The starting design is a nanobody that sits against a helical face and neighboring loops of a bacterial HPr family phosphocarrier protein.

Target sequence: MEHITESVLIQNKFGLHARAASVFVHTAARFSSEIKIGRNGDNDFVNGKSILGVLCMAVSPGNKIIIRAIGKDARVAMDALIELVNNKFGEEE

Starting nanobody: DVQLQASGGGSVQAGGSLRLSCVASQNISDFFAVGWYRQVPGSQRERVALILFDLIFYAGSVEGRFTISRDNAKNSIYLQMNNLKPEDSAVYYCRARRGSDYWGQGTQVTVSS

All structures and binding changes here come from computation, with none measured in the lab. Residues are numbered sequentially along each chain, not by an antibody scheme.

The binder's CDR1 lays F32 over target V76, D79, A80 and E83, while R95 and R97 of CDR3 form salt bridges with E83. CDR2 runs across the target from H26 and R30 to L84, N87 and G90. From the framework, R47 hydrogen-bonds to target N87, and G60 makes a backbone hydrogen bond with target E92. Each candidate carries replacements in the binder and is compared with the reference, the best design so far.

Binder F57, in CDR2, rests against target L84, F89 and G90. What does F57I do?

Prediction: The modelled interface improves, and F57I is carried forward. Isoleucine keeps only the G90 contact. Elsewhere, binder L52 reaches target E83 and R97 pairs with D79, while D54 and L55 lose their contacts with target H26 and E63 comes near the like-charged E92. Removing the ring may let the binder settle differently.

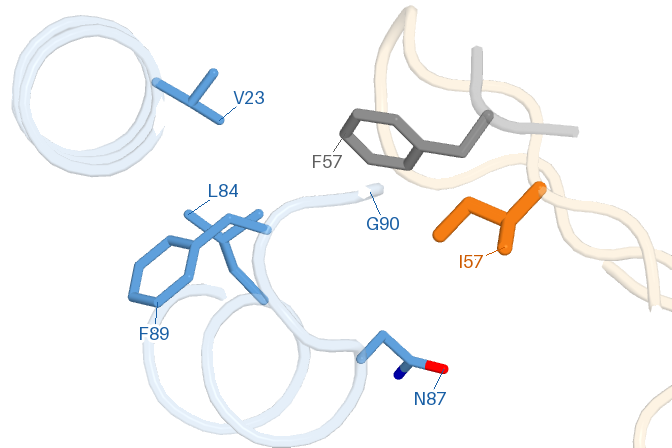
F57I near target L84, F89 and G90, with the old side chain gray, the new one orange and target residues blue. Dashes in these pictures mark polar contacts in a single prediction; the text counts only contacts that most of the models share.

Binder A33 has no steady contact, F53 lies against target T27, R30, F31 and A80, and R98 grazes V76. How does A33Y/F53Y/R98L fare?

Prediction: This candidate is a far poorer predicted binder, with no reliable placement on the target. The added bulk may crowd the interface, but no single replacement can be blamed.

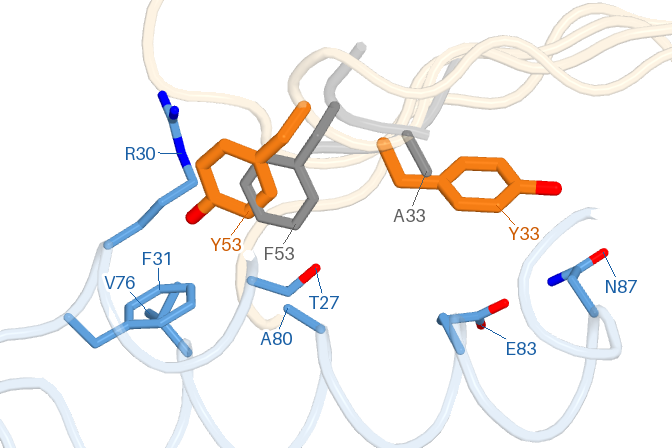
F53Y and A33Y with target T27, R30, F31, A80 and E83.

Binder L55 now only skims the target around V23 and L84, I57 rests on G90, and R95 pairs with E83. What follows from L55M/I57T/R95K?

Prediction: The combination is computed to be strongly unfavorable, and its position is uncertain. Lysine preserves the charge at 95, yet that is not enough in this company.

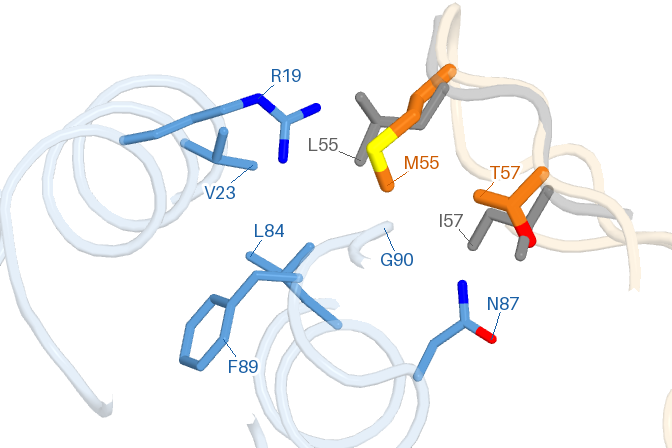
L55M and I57T with target V23, L84, F89 and G90.

Binder F53 covers target T27, R30, F31 and A80. What happens with F53I alone?

Prediction: The candidate is a better predicted binder and becomes the reference. Isoleucine holds on to R30 and F31, and binder D54 regains its hydrogen bond to target H26. A smaller nonpolar side chain may fit here while letting its neighbor approach.

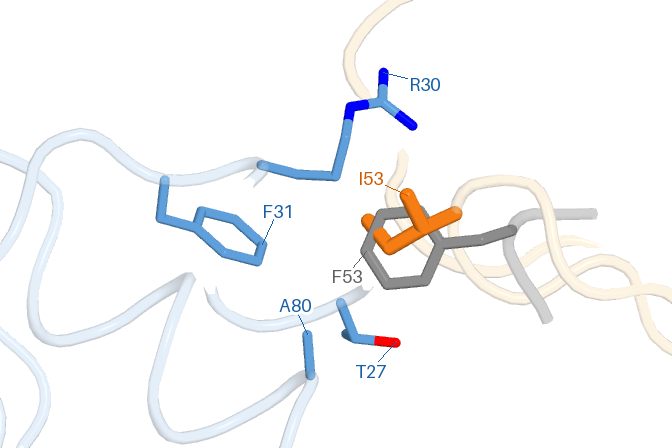
F53I with target T27, R30, F31 and A80.

Binder D54 hydrogen-bonds to target H26 and forms a salt bridge with R30. Does the extra length of D54E matter?

Prediction: The modelled interface is about as good as before, so D54 stays. Glutamate loses the H26 bond but lies against R30 and keeps the salt bridge, suggesting that charge matters more than length.

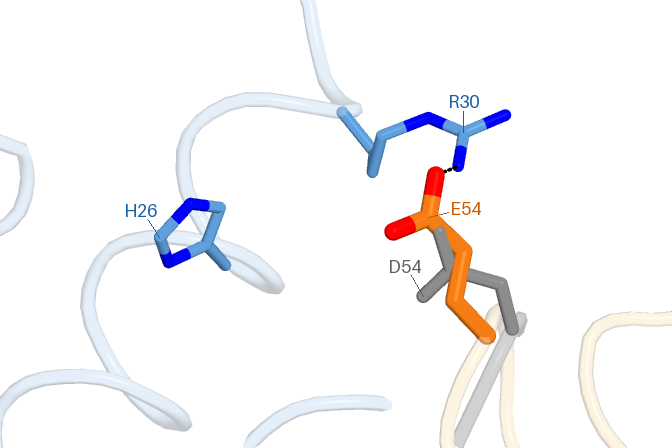
D54E with target H26 and R30.

In CDR2, L55 brushes target V23, L84, F89 and G90, Y58 grazes E92, and A59 makes no lasting contact. What comes of L55N/Y58F/A59S?

Prediction: The set is computed to be favorable, and all three are kept. N55 hydrogen-bonds to target T27, which binder I53 now also contacts, while F58 and S59 only brush E92. Trading a loosely placed leucine for a polar partner to threonine is a plausible benefit, though the replacements arrive together.

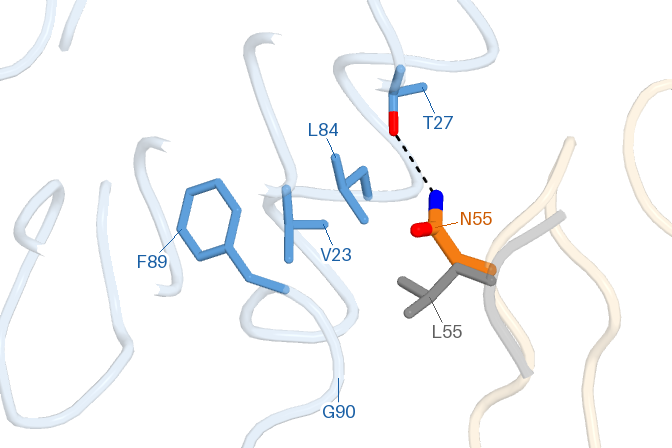
L55N with target V23, T27, L84, F89 and G90.

Binder I57 sits against target G90. What is the effect of I57V, which removes one carbon?

Prediction: The modelled interface deteriorates sharply. Valine only grazes N87 and G90. Glycine has no side chain to meet the binder halfway, so isoleucine's reach may be needed, even though the larger phenylalanine does less well.

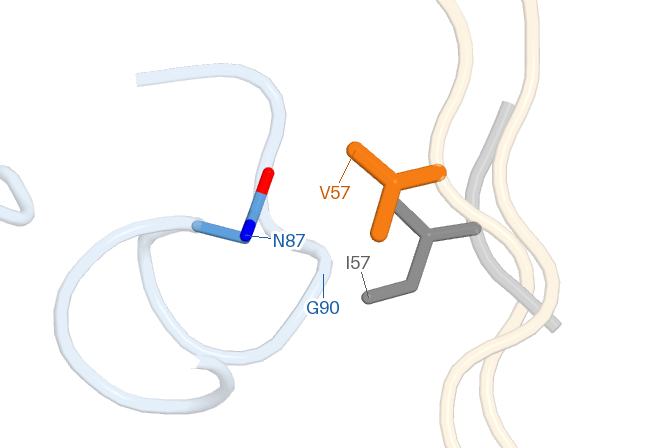
I57V with target N87 and G90.

Binder R95, in CDR3, makes a salt bridge with target E83. How does R95G compare?

Prediction: It is a much poorer predicted binder. Glycine has no steady contact with the target, and R97 apparently cannot make up for the missing charge pair.

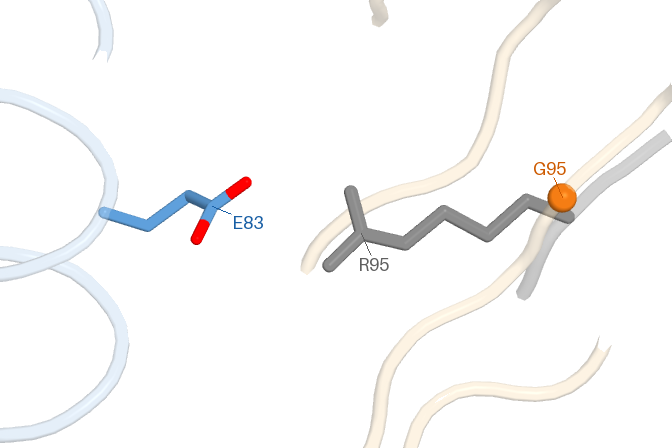
R95G with target E83.

What if R95Y puts an aromatic ring and a hydroxyl in place of that same partner for target E83?

Prediction: This replacement is computed to be highly unfavorable. Tyrosine does hydrogen-bond to E83, but a neutral donor seems a weak substitute for a positive charge.

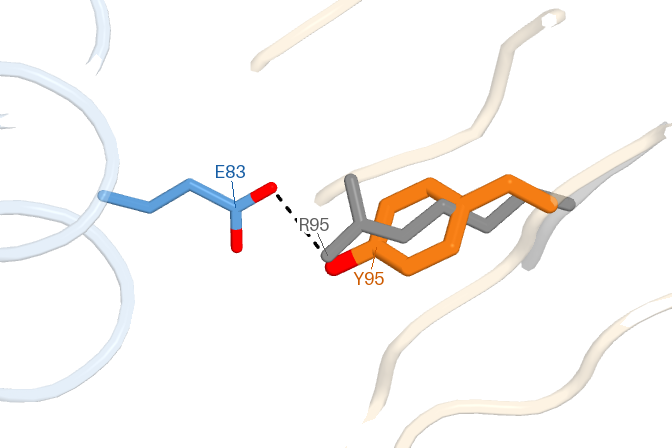
R95Y with target E83.

Binder I53 nestles against target T27, R30 and F31. What does I53R bring?

Prediction: The modelled interface deteriorates severely, leaving no dependable arrangement of the two proteins. A long, positive side chain probably suits neither the nonpolar F31 nor the positive R30.

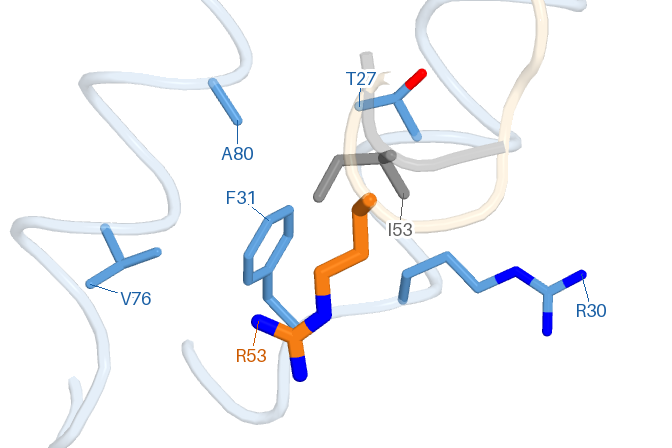
I53R with target T27, R30 and F31.

Binder N55 hydrogen-bonds to target T27. How does N55Y turn out?

Prediction: The candidate is a poorer predicted binder. Tyrosine lies against V23 and H26, but the hydrogen bond is gone and binder I53 loses touch with T27. The new packing seems worth less than the hold on T27.

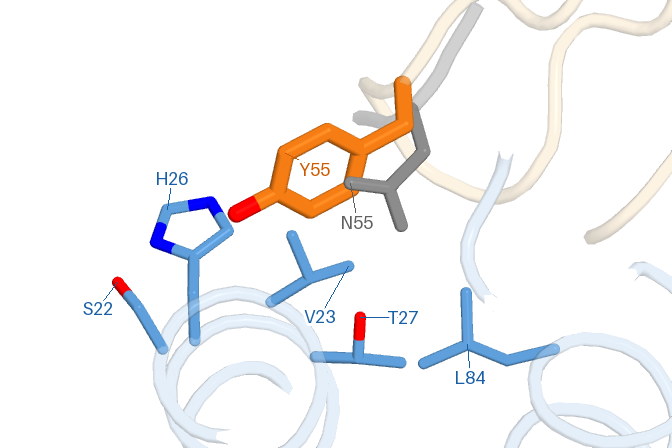
N55Y with target V23, H26 and T27.

Binder S59 makes glancing contact with target E92. What does returning to alanine, S59A, do?

Prediction: Computed binding is essentially unchanged, and the reference keeps S59. Alanine makes no steady contact, so the serine probably contributes little to the earlier gain from L55N/Y58F/A59S.

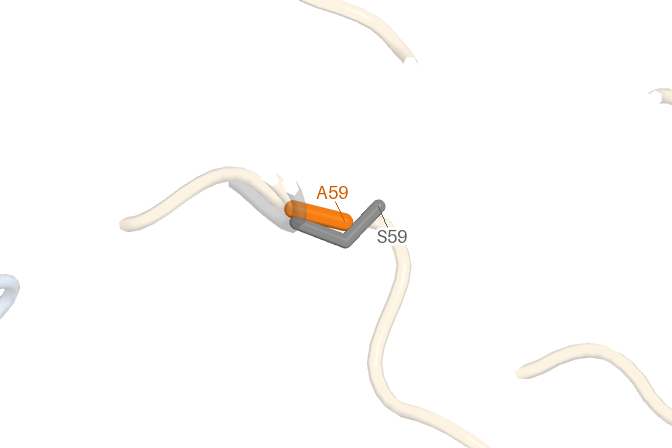
S59A, with no target residue close enough to be drawn.

R95T places a short polar side chain where arginine pairs with target E83. What is the result?

Prediction: It is computed to be very unfavorable, and the binder cannot be placed with confidence. Threonine likely lacks both the reach and the charge to engage E83.

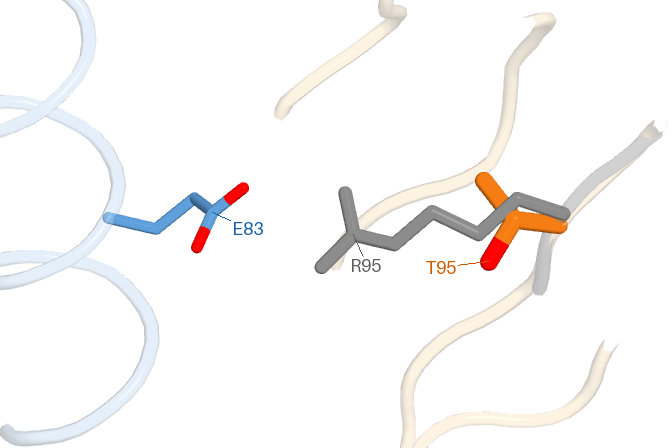
R95T with target E83.

Binder F32 covers target V76, D79, A80 and E83, S59 brushes E92, and R95 pairs with E83. How does F32W/S59T/R95Y perform?

Prediction: This is a far poorer predicted binder, with no trustworthy binding position. R95Y is already very damaging alone, so the result says little about the other two replacements.

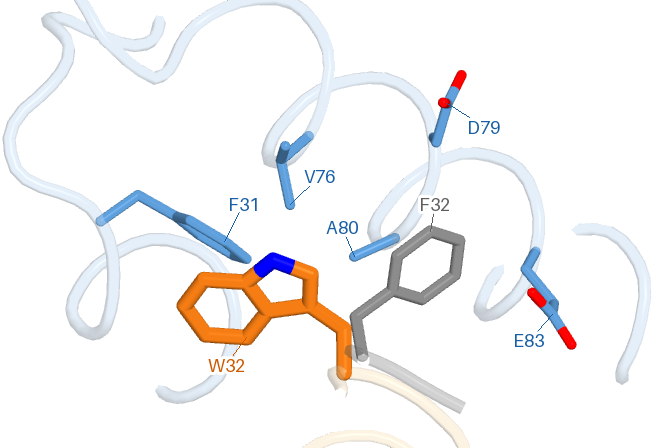
F32W with target F31, V76, D79, A80 and E83.

F32V/F58L/R95S shrinks the binder's ring over target V76 and A80, its ring near E92, and its arginine at E83. Where does that lead?

Prediction: The modelled interface deteriorates greatly, and no convincing complex emerges. Losing the arginine could explain this, though reduced packing at 32 may add to it.

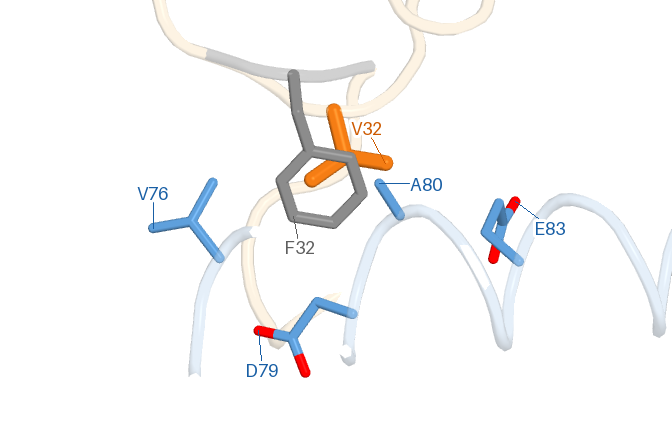
F32V with target V76, D79, A80 and E83.

R95H offers target E83 a nitrogen-containing ring instead of its arginine partner. What does that change?

Prediction: The replacement is computed to be strongly unfavorable. Histidine makes no lasting target contact, probably because it is shorter and mostly uncharged at neutral pH.

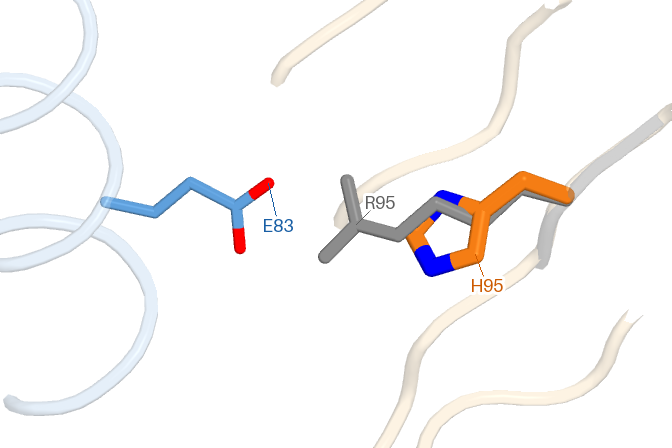
R95H with target E83.

Binder L50, in CDR2, only grazes target E83 and N87 in the reference. What happens with L50V?

Prediction: The candidate is a much poorer predicted binder. Valine has no steady target contact, while binder I57 now also rests on N87. These small shifts do not explain so large a loss; leucine may help support the shape of CDR2.

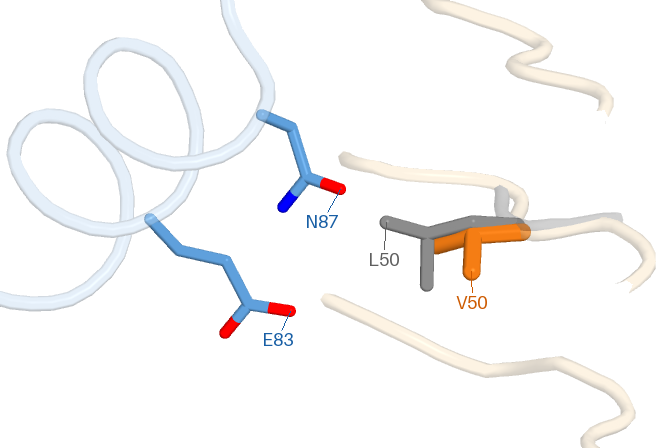
L50V with target E83 and N87.

Binder D54 now lies against target R30 and forms a salt bridge with it. How does D54T compare?

Prediction: The modelled interface deteriorates. Threonine contacts H26 and hydrogen-bonds to T27, while binder N55 switches from T27 to the backbone of target F89. Binder A33 and I57 pick up contacts, but L52 leaves target E83 and G60 loses its bond to E92. Since glutamate is tolerated here, the missing negative charge is the likely cause.

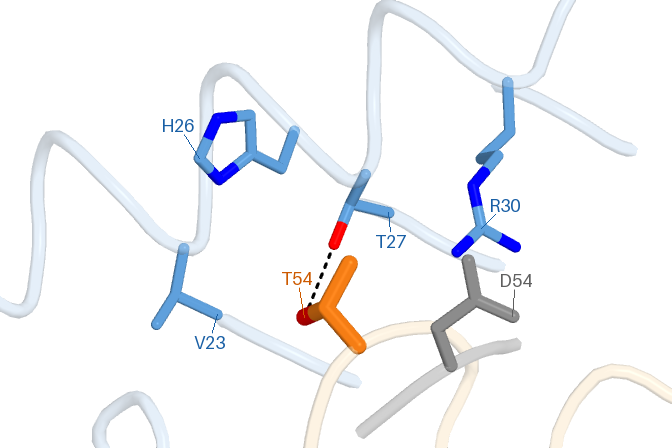
D54T with target V23, H26, T27 and R30.

The best design overall carries F53I/L55N/F57I/Y58F/A59S, all in CDR2. It is a far better predicted binder than the start, and its interface is modelled with confidence.

Final nanobody: DVQLQASGGGSVQAGGSLRLSCVASQNISDFFAVGWYRQVPGSQRERVALILIDNIIFSGSVEGRFTISRDNAKNSIYLQMNNLKPEDSAVYYCRARRGSDYWGQGTQVTVSS

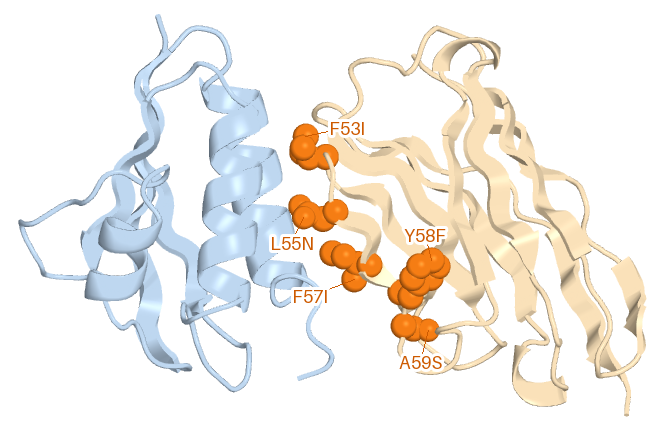
The final complex, with the target pale blue, the binder pale orange and side chains that differ from the start as orange spheres.

Against this target, the predictions favor charge pairs on either side of a compact nonpolar patch. Target E83 calls for arginine at binder 95, accompanied by R97: every candidate that replaces R95 is a far poorer predicted binder, though lysine and serine appear only in combinations. Target R30 is best met by an acidic residue at 54, either aspartate or glutamate.

For packing, the predictions favor isoleucine at 53 against target T27, R30 and F31, and at 57 against G90. Asparagine at 55 supplies a hydrogen bond to T27, and leucine at 50 is worth keeping despite its light contact. Binder F32, R47, L52 and G60 also carry the modelled interface, although none is tested alone, while position 59 accepts serine or alanine.

The predictions argue against arginine at 53, tyrosine at 55, removing the charge at 54 or 95, and trimming 50 or 57 to valine. New hydrogen bonds do not appear to repay the loss of the salt bridges at 54 and 95.